The target is methionyl-tRNA formyltransferase from Enterobacteriaceae, possibly a single domain of it.

Target sequence: MKDRPVKVWKASVIDTATNAAPGTILEANKQGIQVATGDGILNLLSLQPAGKKAMSAQDLLNSRREWFVPGNRLV

Starting antibody Fv, with the heavy and light chains each numbered sequentially: VH: QVQLQQSGAELVRPGASVTLSCKASGYTFIAYYMHWVKQTPVHGLEWIGTIDPYDGKAAYNQKFKGKAILTAGKSSSTAYMELRSLTSEDSAVYYCTGGQLYGSYWGQGTLVTVSA VL: DVVMTQTPLSLPVSLGDQASISCRSSQSLLRPRGSNLLHWYLQKPGQSPNLLIYKASNRASGVPDRFSGSGSGTDFTLKISRVEAEDLGVYFCSQFLGTRLTFGGGTKLEIK

All structures and binding outcomes here are computed predictions, with no affinity measurements behind them.

## Trial 1

Glutamate goes in place of heavy Tyr54, asparagine in place of light Arg31 and methionine in place of light Arg33. The tyrosine lies against target Gly71, Asn72 and Arg73. Both arginines touch target Asp39, with Arg33 forming a salt bridge.

The set is predicted to diminish binding sharply and is dropped. The variant cannot be placed reliably, but losing an aromatic surface and positive charge beside an aspartate is a plausible cause.

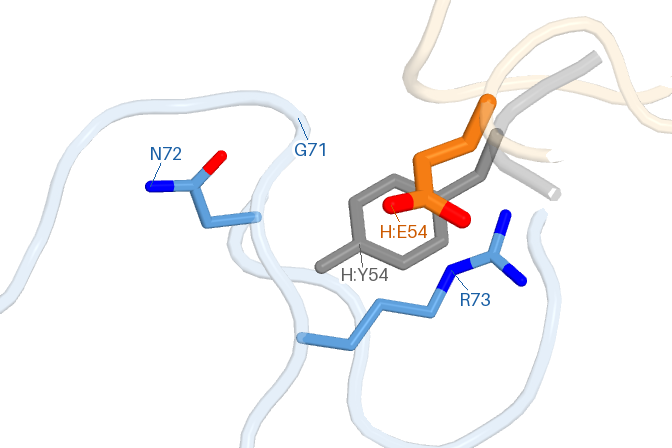
Glutamate in place of heavy Tyr54 near target Gly71, Asn72 and Arg73, with the old side chain gray, the new one orange and the target blue. The close-ups each come from a single predicted structure, whose polar contacts are dashed; the text follows the consensus of the predictions, so the two can differ.

## Trial 2

This trial puts asparagine in place of heavy Thr28, tyrosine in place of light Leu97 and glutamine in place of light Gly98. Only the threonine reaches the target, grazing Pro70 and Gly71.

Together they are predicted to boost binding, and all are kept. Heavy Asn28 hydrogen-bonds to the backbone of target Pro70, while neither light residue makes a lasting contact. The amide may suit this exposed backbone, though its contribution is not isolated.

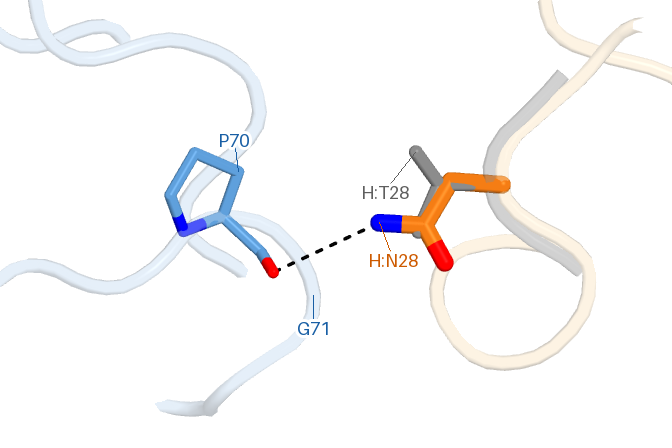
Asparagine in place of heavy Thr28 beside target Pro70 and Gly71.

## Trial 3

Leucine is tried in place of heavy Gly103, a CDR-H3 residue with no stable target contact.

This mutation is predicted to boost binding and is carried forward. The leucine rests against target Asn19, probably filling space that glycine leaves empty. The pose also shifts: heavy Asn28 switches its hydrogen bond to target Gly71, and the backbones of heavy Ile30 and Ala31 bond to target Arg73 and Ala21, respectively.

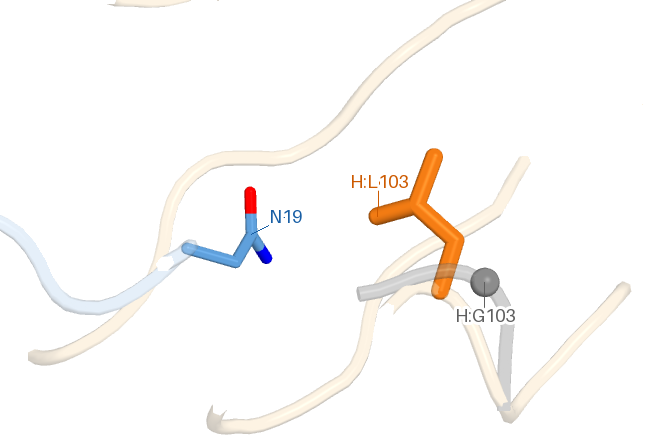
Leucine in place of heavy Gly103 beside target Asn19, with the old binder laid onto the new pose.

## Trial 4

Tyrosine goes in place of heavy Ile30, phenylalanine in place of heavy Gly99 and aspartate in place of light Ser35. The backbones of Ile30 and Gly99 bond to target Arg73 and Asn19, respectively, while the serine skims target Asp15 and Thr16.

Predicted binding is greatly diminished, and the set is discarded. No dependable pose emerges, although rings may be too bulky where the backbone approaches the target so closely.

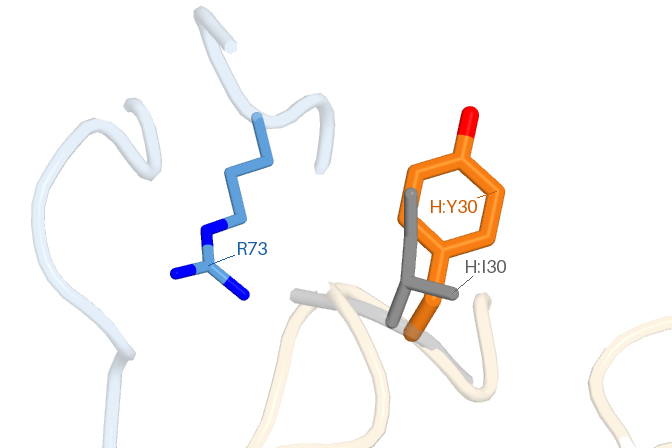
Tyrosine in place of heavy Ile30 near target Arg73, with the variant laid onto the earlier pose.

## Trial 5

The heavy chain receives glutamine in place of Asn28, valine in place of Ile30 and serine in place of Asp52. Asn28 bonds to target Gly71, while Ile30 and Asp52 hold target Arg73, the aspartate by a salt bridge.

These mutations are predicted to diminish binding and are not kept. The glutamine bonds to target Pro70 and Asn72, but the valine and serine lose touch with the target. Releasing Arg73 probably outweighs the new bonds.

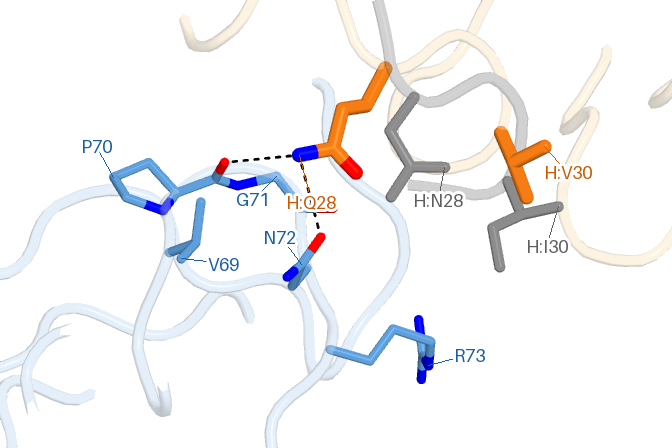
Glutamine in place of heavy Asn28 and valine in place of heavy Ile30, near target Val69 through Arg73.

## Trial 6

The light chain receives asparagine in place of Arg31, isoleucine in place of Leu37 and threonine in place of Tyr97. In the best design so far, the arginine forms a salt bridge with target Asp15, the leucine touches target Ala17 and the tyrosine hydrogen-bonds to target Asp39.

The combination is predicted to diminish binding severely and is set aside. The asparagine and isoleucine make only glancing contact, and the threonine none that persists. Shorter polar side chains seem unable to hold the target's aspartates.

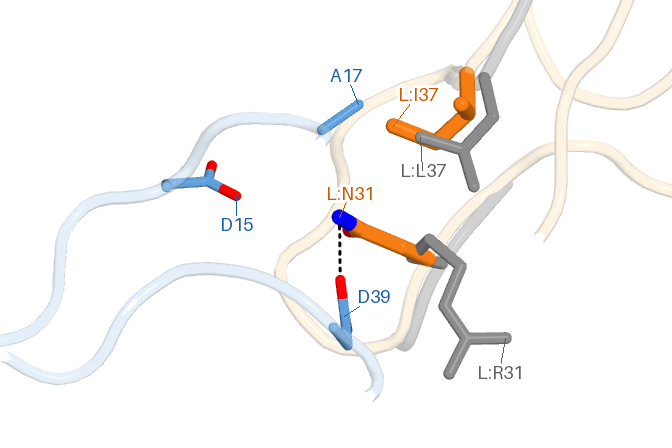
Asparagine in place of light Arg31 and isoleucine in place of light Leu37 near target Asp15, Ala17 and Asp39, with the old binder laid onto the new pose.

## Trial 7

Aspartate is tested in place of light Pro32, which only brushes target Asp15.

The change is predicted to diminish binding, so proline stays. The aspartate finds no partner, and the pose shifts, costing heavy Ile30 and Ala31 their bonds to target Arg73 and Ala21. Proline may matter by stiffening CDR-L1.

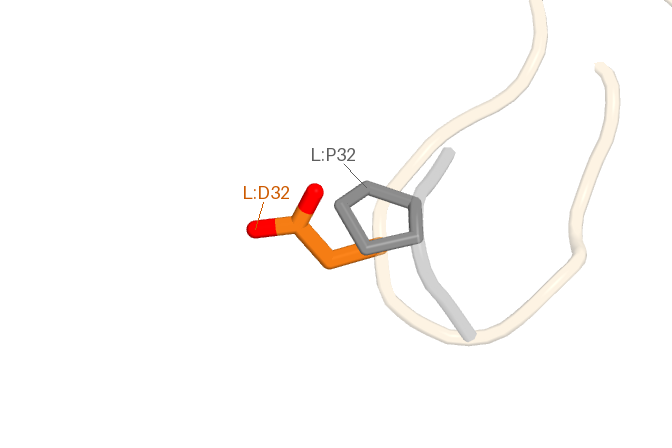
Aspartate in place of light Pro32, with the old binder laid onto the new pose and no target residue close enough to draw.

## Trial 8

Tyrosine goes in place of light Arg31, the salt-bridge partner of target Asp15.

This is predicted to diminish binding, and arginine is retained. The tyrosine hydrogen-bonds to target Asp39, but the salt bridge disappears, as does a backbone bond from light Arg33 to Asp15. A neutral donor appears a poor substitute for positive charge at this acidic patch.

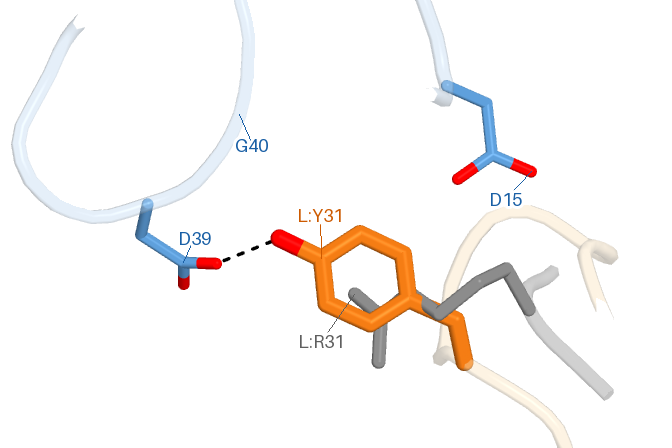
Tyrosine in place of light Arg31 near target Asp15, Asp39 and Gly40.

## Trial 9

This variant has arginine in place of heavy Ile30, tyrosine in place of heavy Gly98 and isoleucine in place of light Tyr97. Ile30 bonds to target Arg73, Gly98 grazes target Asn19 and Tyr97 bonds to target Asp39.

It is predicted to diminish binding markedly and goes no further. The bonds to Arg73 and Asp39 vanish, and the new heavy Tyr98 still scarcely reaches Asn19. Isoleucine has no hydroxyl to offer, and the added arginine may be repelled by target Arg73.

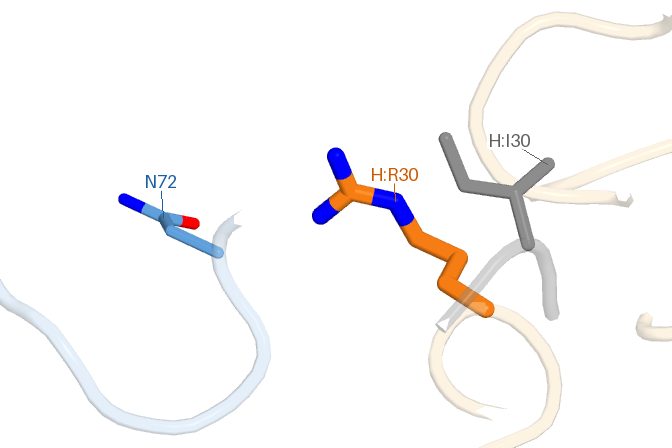
Arginine in place of heavy Ile30 beside target Asn72.

## Trial 10

Alanine goes in place of heavy Gln100, glutamate in place of heavy Ser104 and aspartate in place of light Ser35. The glutamine's backbone bonds to target Thr18, Asn19 and Ala20. Ser104 has no regular contact, and Ser35 skims target Asp15 and Thr16.

The set is predicted to boost binding and becomes the best design so far. Light Asp35 hydrogen-bonds to target Thr16 and pairs backbones with target Asp15. Heavy Ala100 keeps a backbone bond to target Asn19, heavy Leu101 and Tyr102 settle against target Thr18, and heavy Ile30 now also leans on target Arg73. Heavy Glu104 stays clear of the target.

Better engagement of the target's Asp15 to Thr18 stretch may explain the gain, but no single mutation can be credited. The same aspartate appears in trial 4, which suggests that the heavy-chain rings caused that loss.

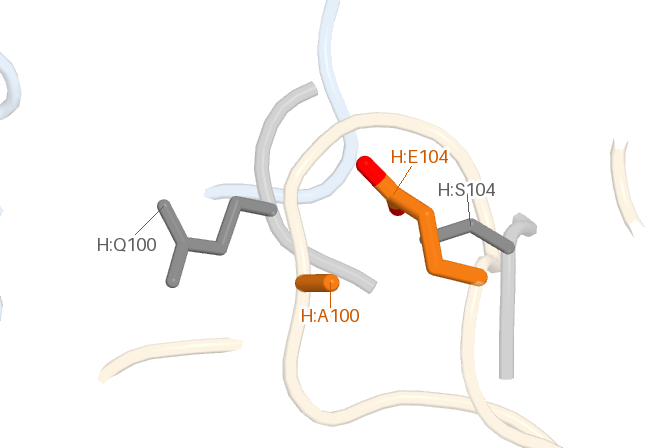
Alanine in place of heavy Gln100 and glutamate in place of heavy Ser104, with no target residue close enough to draw.

## Trial 11

The mutations are phenylalanine in place of heavy Tyr33, methionine in place of heavy Tyr54 and alanine in place of light Pro32. Tyr33 covers target Asn19 through Pro22, Tyr54 lies against target Arg73 and Val75, and the proline brushes target Asp15.

Binding is predicted to diminish steeply, and none is adopted. The phenylalanine preserves the tyrosine's contacts and the alanine gains a backbone bond to Asp15, but the methionine loses Val75. The contacts do not fully explain so large a drop.

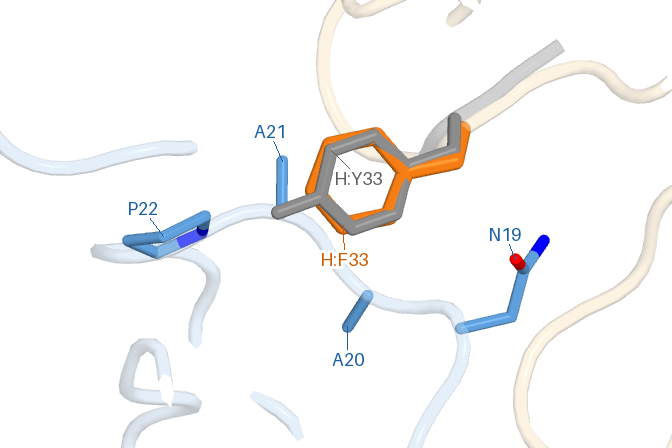
Phenylalanine in place of heavy Tyr33 against target Asn19, Ala20, Ala21 and Pro22.

## Trial 12

Methionine is tried in place of heavy Ile30, which meets target Arg73 through both a backbone bond and close packing.

The swap is predicted to diminish binding, so isoleucine remains. The bond survives but the packing does not, suggesting that isoleucine's particular shape matters beyond its hydrophobicity.

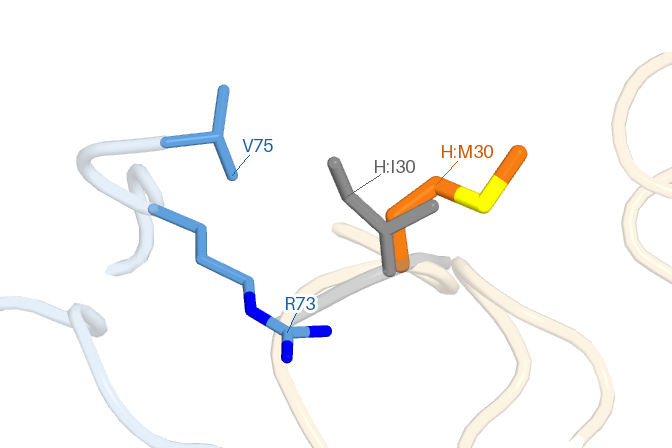
Methionine in place of heavy Ile30 near target Arg73 and Val75.

## Trial 13

The light chain takes phenylalanine in place of Arg33, glutamine in place of Leu37 and leucine in place of Tyr97. The arginine's backbone bonds to target Asp15, Leu37 touches target Thr16 and Ala17, and the tyrosine bonds to target Asp39.

Predicted binding is diminished, and the variant is dropped. The phenylalanine keeps the backbone bond and lies against Asp15, and the glutamine bonds to Thr16 and Ala17. However, the new leucine misses Asp39 and light Asp35 loses its hydrogen bonds, so the gains probably fail to cover the losses.

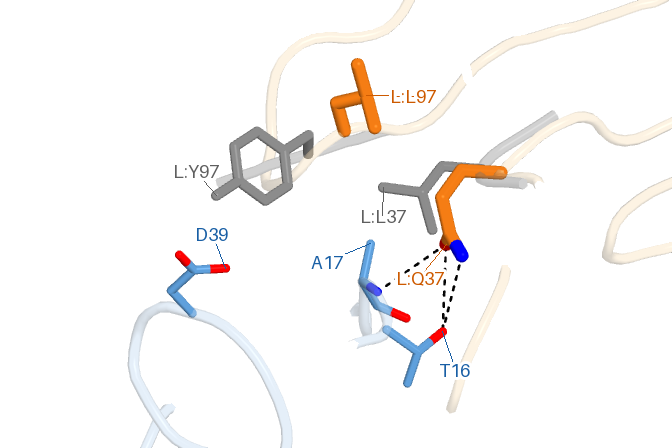
Glutamine in place of light Leu37 and leucine in place of light Tyr97, near target Thr16, Ala17 and Asp39.

## Trial 14

Valine goes in place of heavy Ile30, glycine in place of heavy Asp52 and phenylalanine in place of light Tyr97. The heavy residues hold target Arg73, and the tyrosine holds target Asp39.

These changes are predicted to diminish binding sharply and are discarded. All three positions lose those partners. Phenylalanine's loss of Asp39 suggests that the contact depends on tyrosine's hydroxyl.

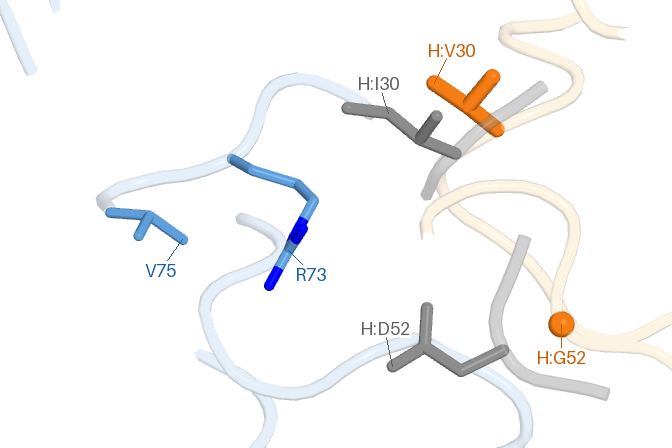
Valine in place of heavy Ile30 and glycine in place of heavy Asp52, near target Arg73 and Val75.

## Trial 15

This trial puts tryptophan in place of heavy Tyr54, histidine in place of light Asp35 and asparagine in place of light Gln98. The tyrosine spans target Arg73 and Val75, the aspartate bonds to target Asp15 and Thr16, and the glutamine skims target Gly38 and Asp39.

The trio is predicted to diminish binding greatly and is not retained. The tryptophan touches only Val75, the histidine meets Thr16 without hydrogen bonds, and the asparagine falls short of the target. The larger side chains may fit these sites poorly.

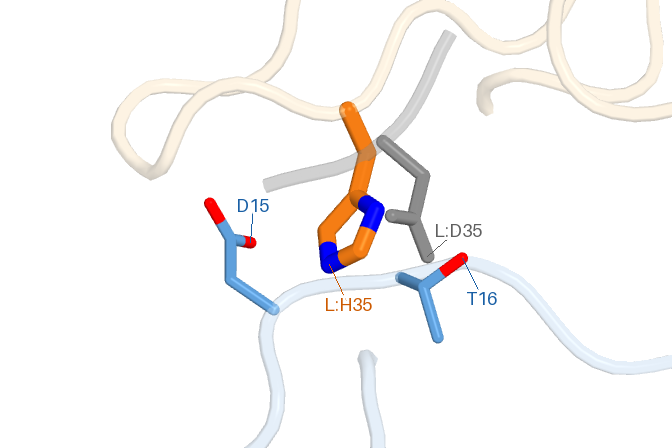
Histidine in place of light Asp35 beside target Asp15 and Thr16.

## Trial 16

Phenylalanine is tested in place of heavy Leu103, which rests against target Asn19.

Predicted binding is essentially unchanged, and leucine stays. The ring makes the same contact, so either large hydrophobic side chain seems able to fill this space.

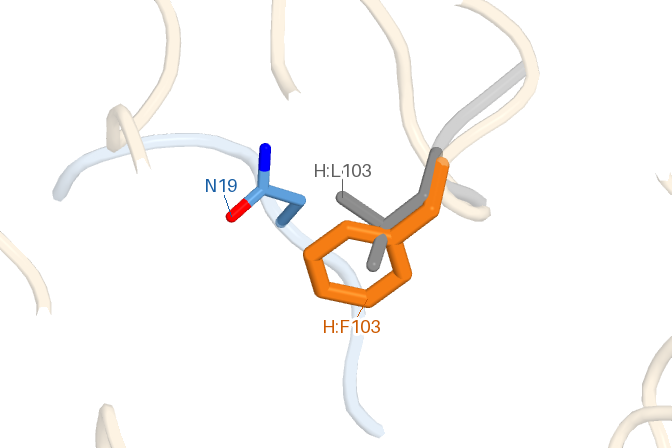
Phenylalanine in place of heavy Leu103 beside target Asn19.

## Trial 17

The heavy chain takes threonine in place of both Asn28 and Ile30, and glutamate in place of Ala100. The old residues hydrogen-bond to target Gly71, Arg73 and Asn19, respectively.

The set is predicted to diminish binding severely and is dropped. Heavy Thr28 only grazes the target, Thr30 bonds to target Gly71 instead of Arg73, and Glu100 makes backbone bonds to target Thr18 and Asn19. The pose shifts and heavy Ala31 loses target Ala21 and Thr24, so a displaced CDR-H1 may be responsible.

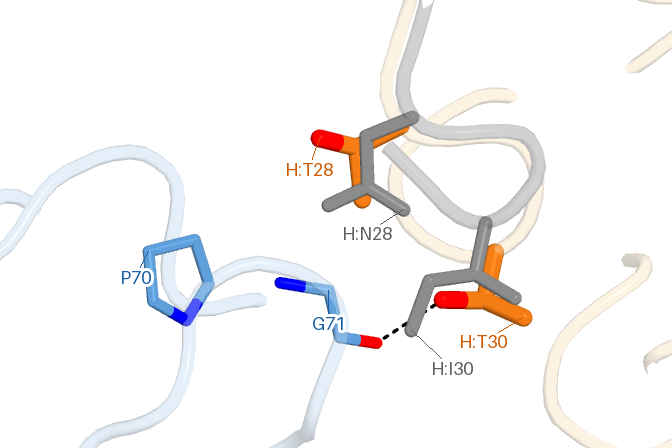
Threonine in place of heavy Asn28 and Ile30 near target Pro70 and Gly71, with the old binder laid onto the new pose.

## The resulting design

The best design overall comes from trial 10 and is predicted to bind far better than the starting antibody, with a confidently modelled interface. It carries the mutations to heavy Asn28, Ala100, Leu103 and Glu104, and to light Asp35, Tyr97 and Gln98.

Final sequence: VH: QVQLQQSGAELVRPGASVTLSCKASGYNFIAYYMHWVKQTPVHGLEWIGTIDPYDGKAAYNQKFKGKAILTAGKSSSTAYMELRSLTSEDSAVYYCTGGALYLEYWGQGTLVTVSA VL: DVVMTQTPLSLPVSLGDQASISCRSSQSLLRPRGDNLLHWYLQKPGQSPNLLIYKASNRASGVPDRFSGSGSGTDFTLKISRVEAEDLGVYFCSQFYQTRLTFGGGTKLEIK

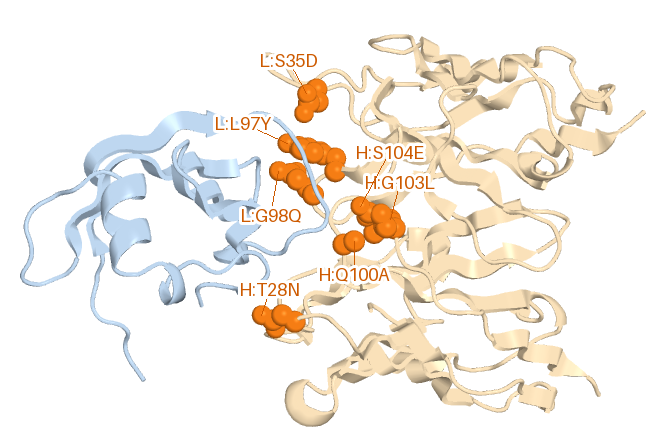
The final complex, with the target pale blue, the binder pale orange and the mutated side chains shown as orange spheres.

## What the target wants

The predictions favor a binder that surrounds target Asn19. Heavy Tyr33, His35, Ala100 and Leu101 supply hydrogen bonds, mostly through backbone, and heavy position 103 does well with a large hydrophobic side chain, either leucine or phenylalanine.

Around target Arg73, they favor isoleucine at heavy 30, a salt-bridging aspartate at heavy 52 and tyrosine at heavy 54, with heavy Asn28 reaching the backbone of target Gly71. Target Asp15 and Asp39 are best met by a positive charge at light 31 and a tyrosine hydroxyl at light 97, with light Asp35 bonding to target Thr16.

Single mutations argue against tyrosine at light 31, aspartate in place of light Pro32 and methionine at heavy 30. Grouped mutations also warn, less conclusively, against removing the charge of heavy Asp52 or the hydroxyl of light Tyr97, and against bulky rings at heavy 30, 98 and 99.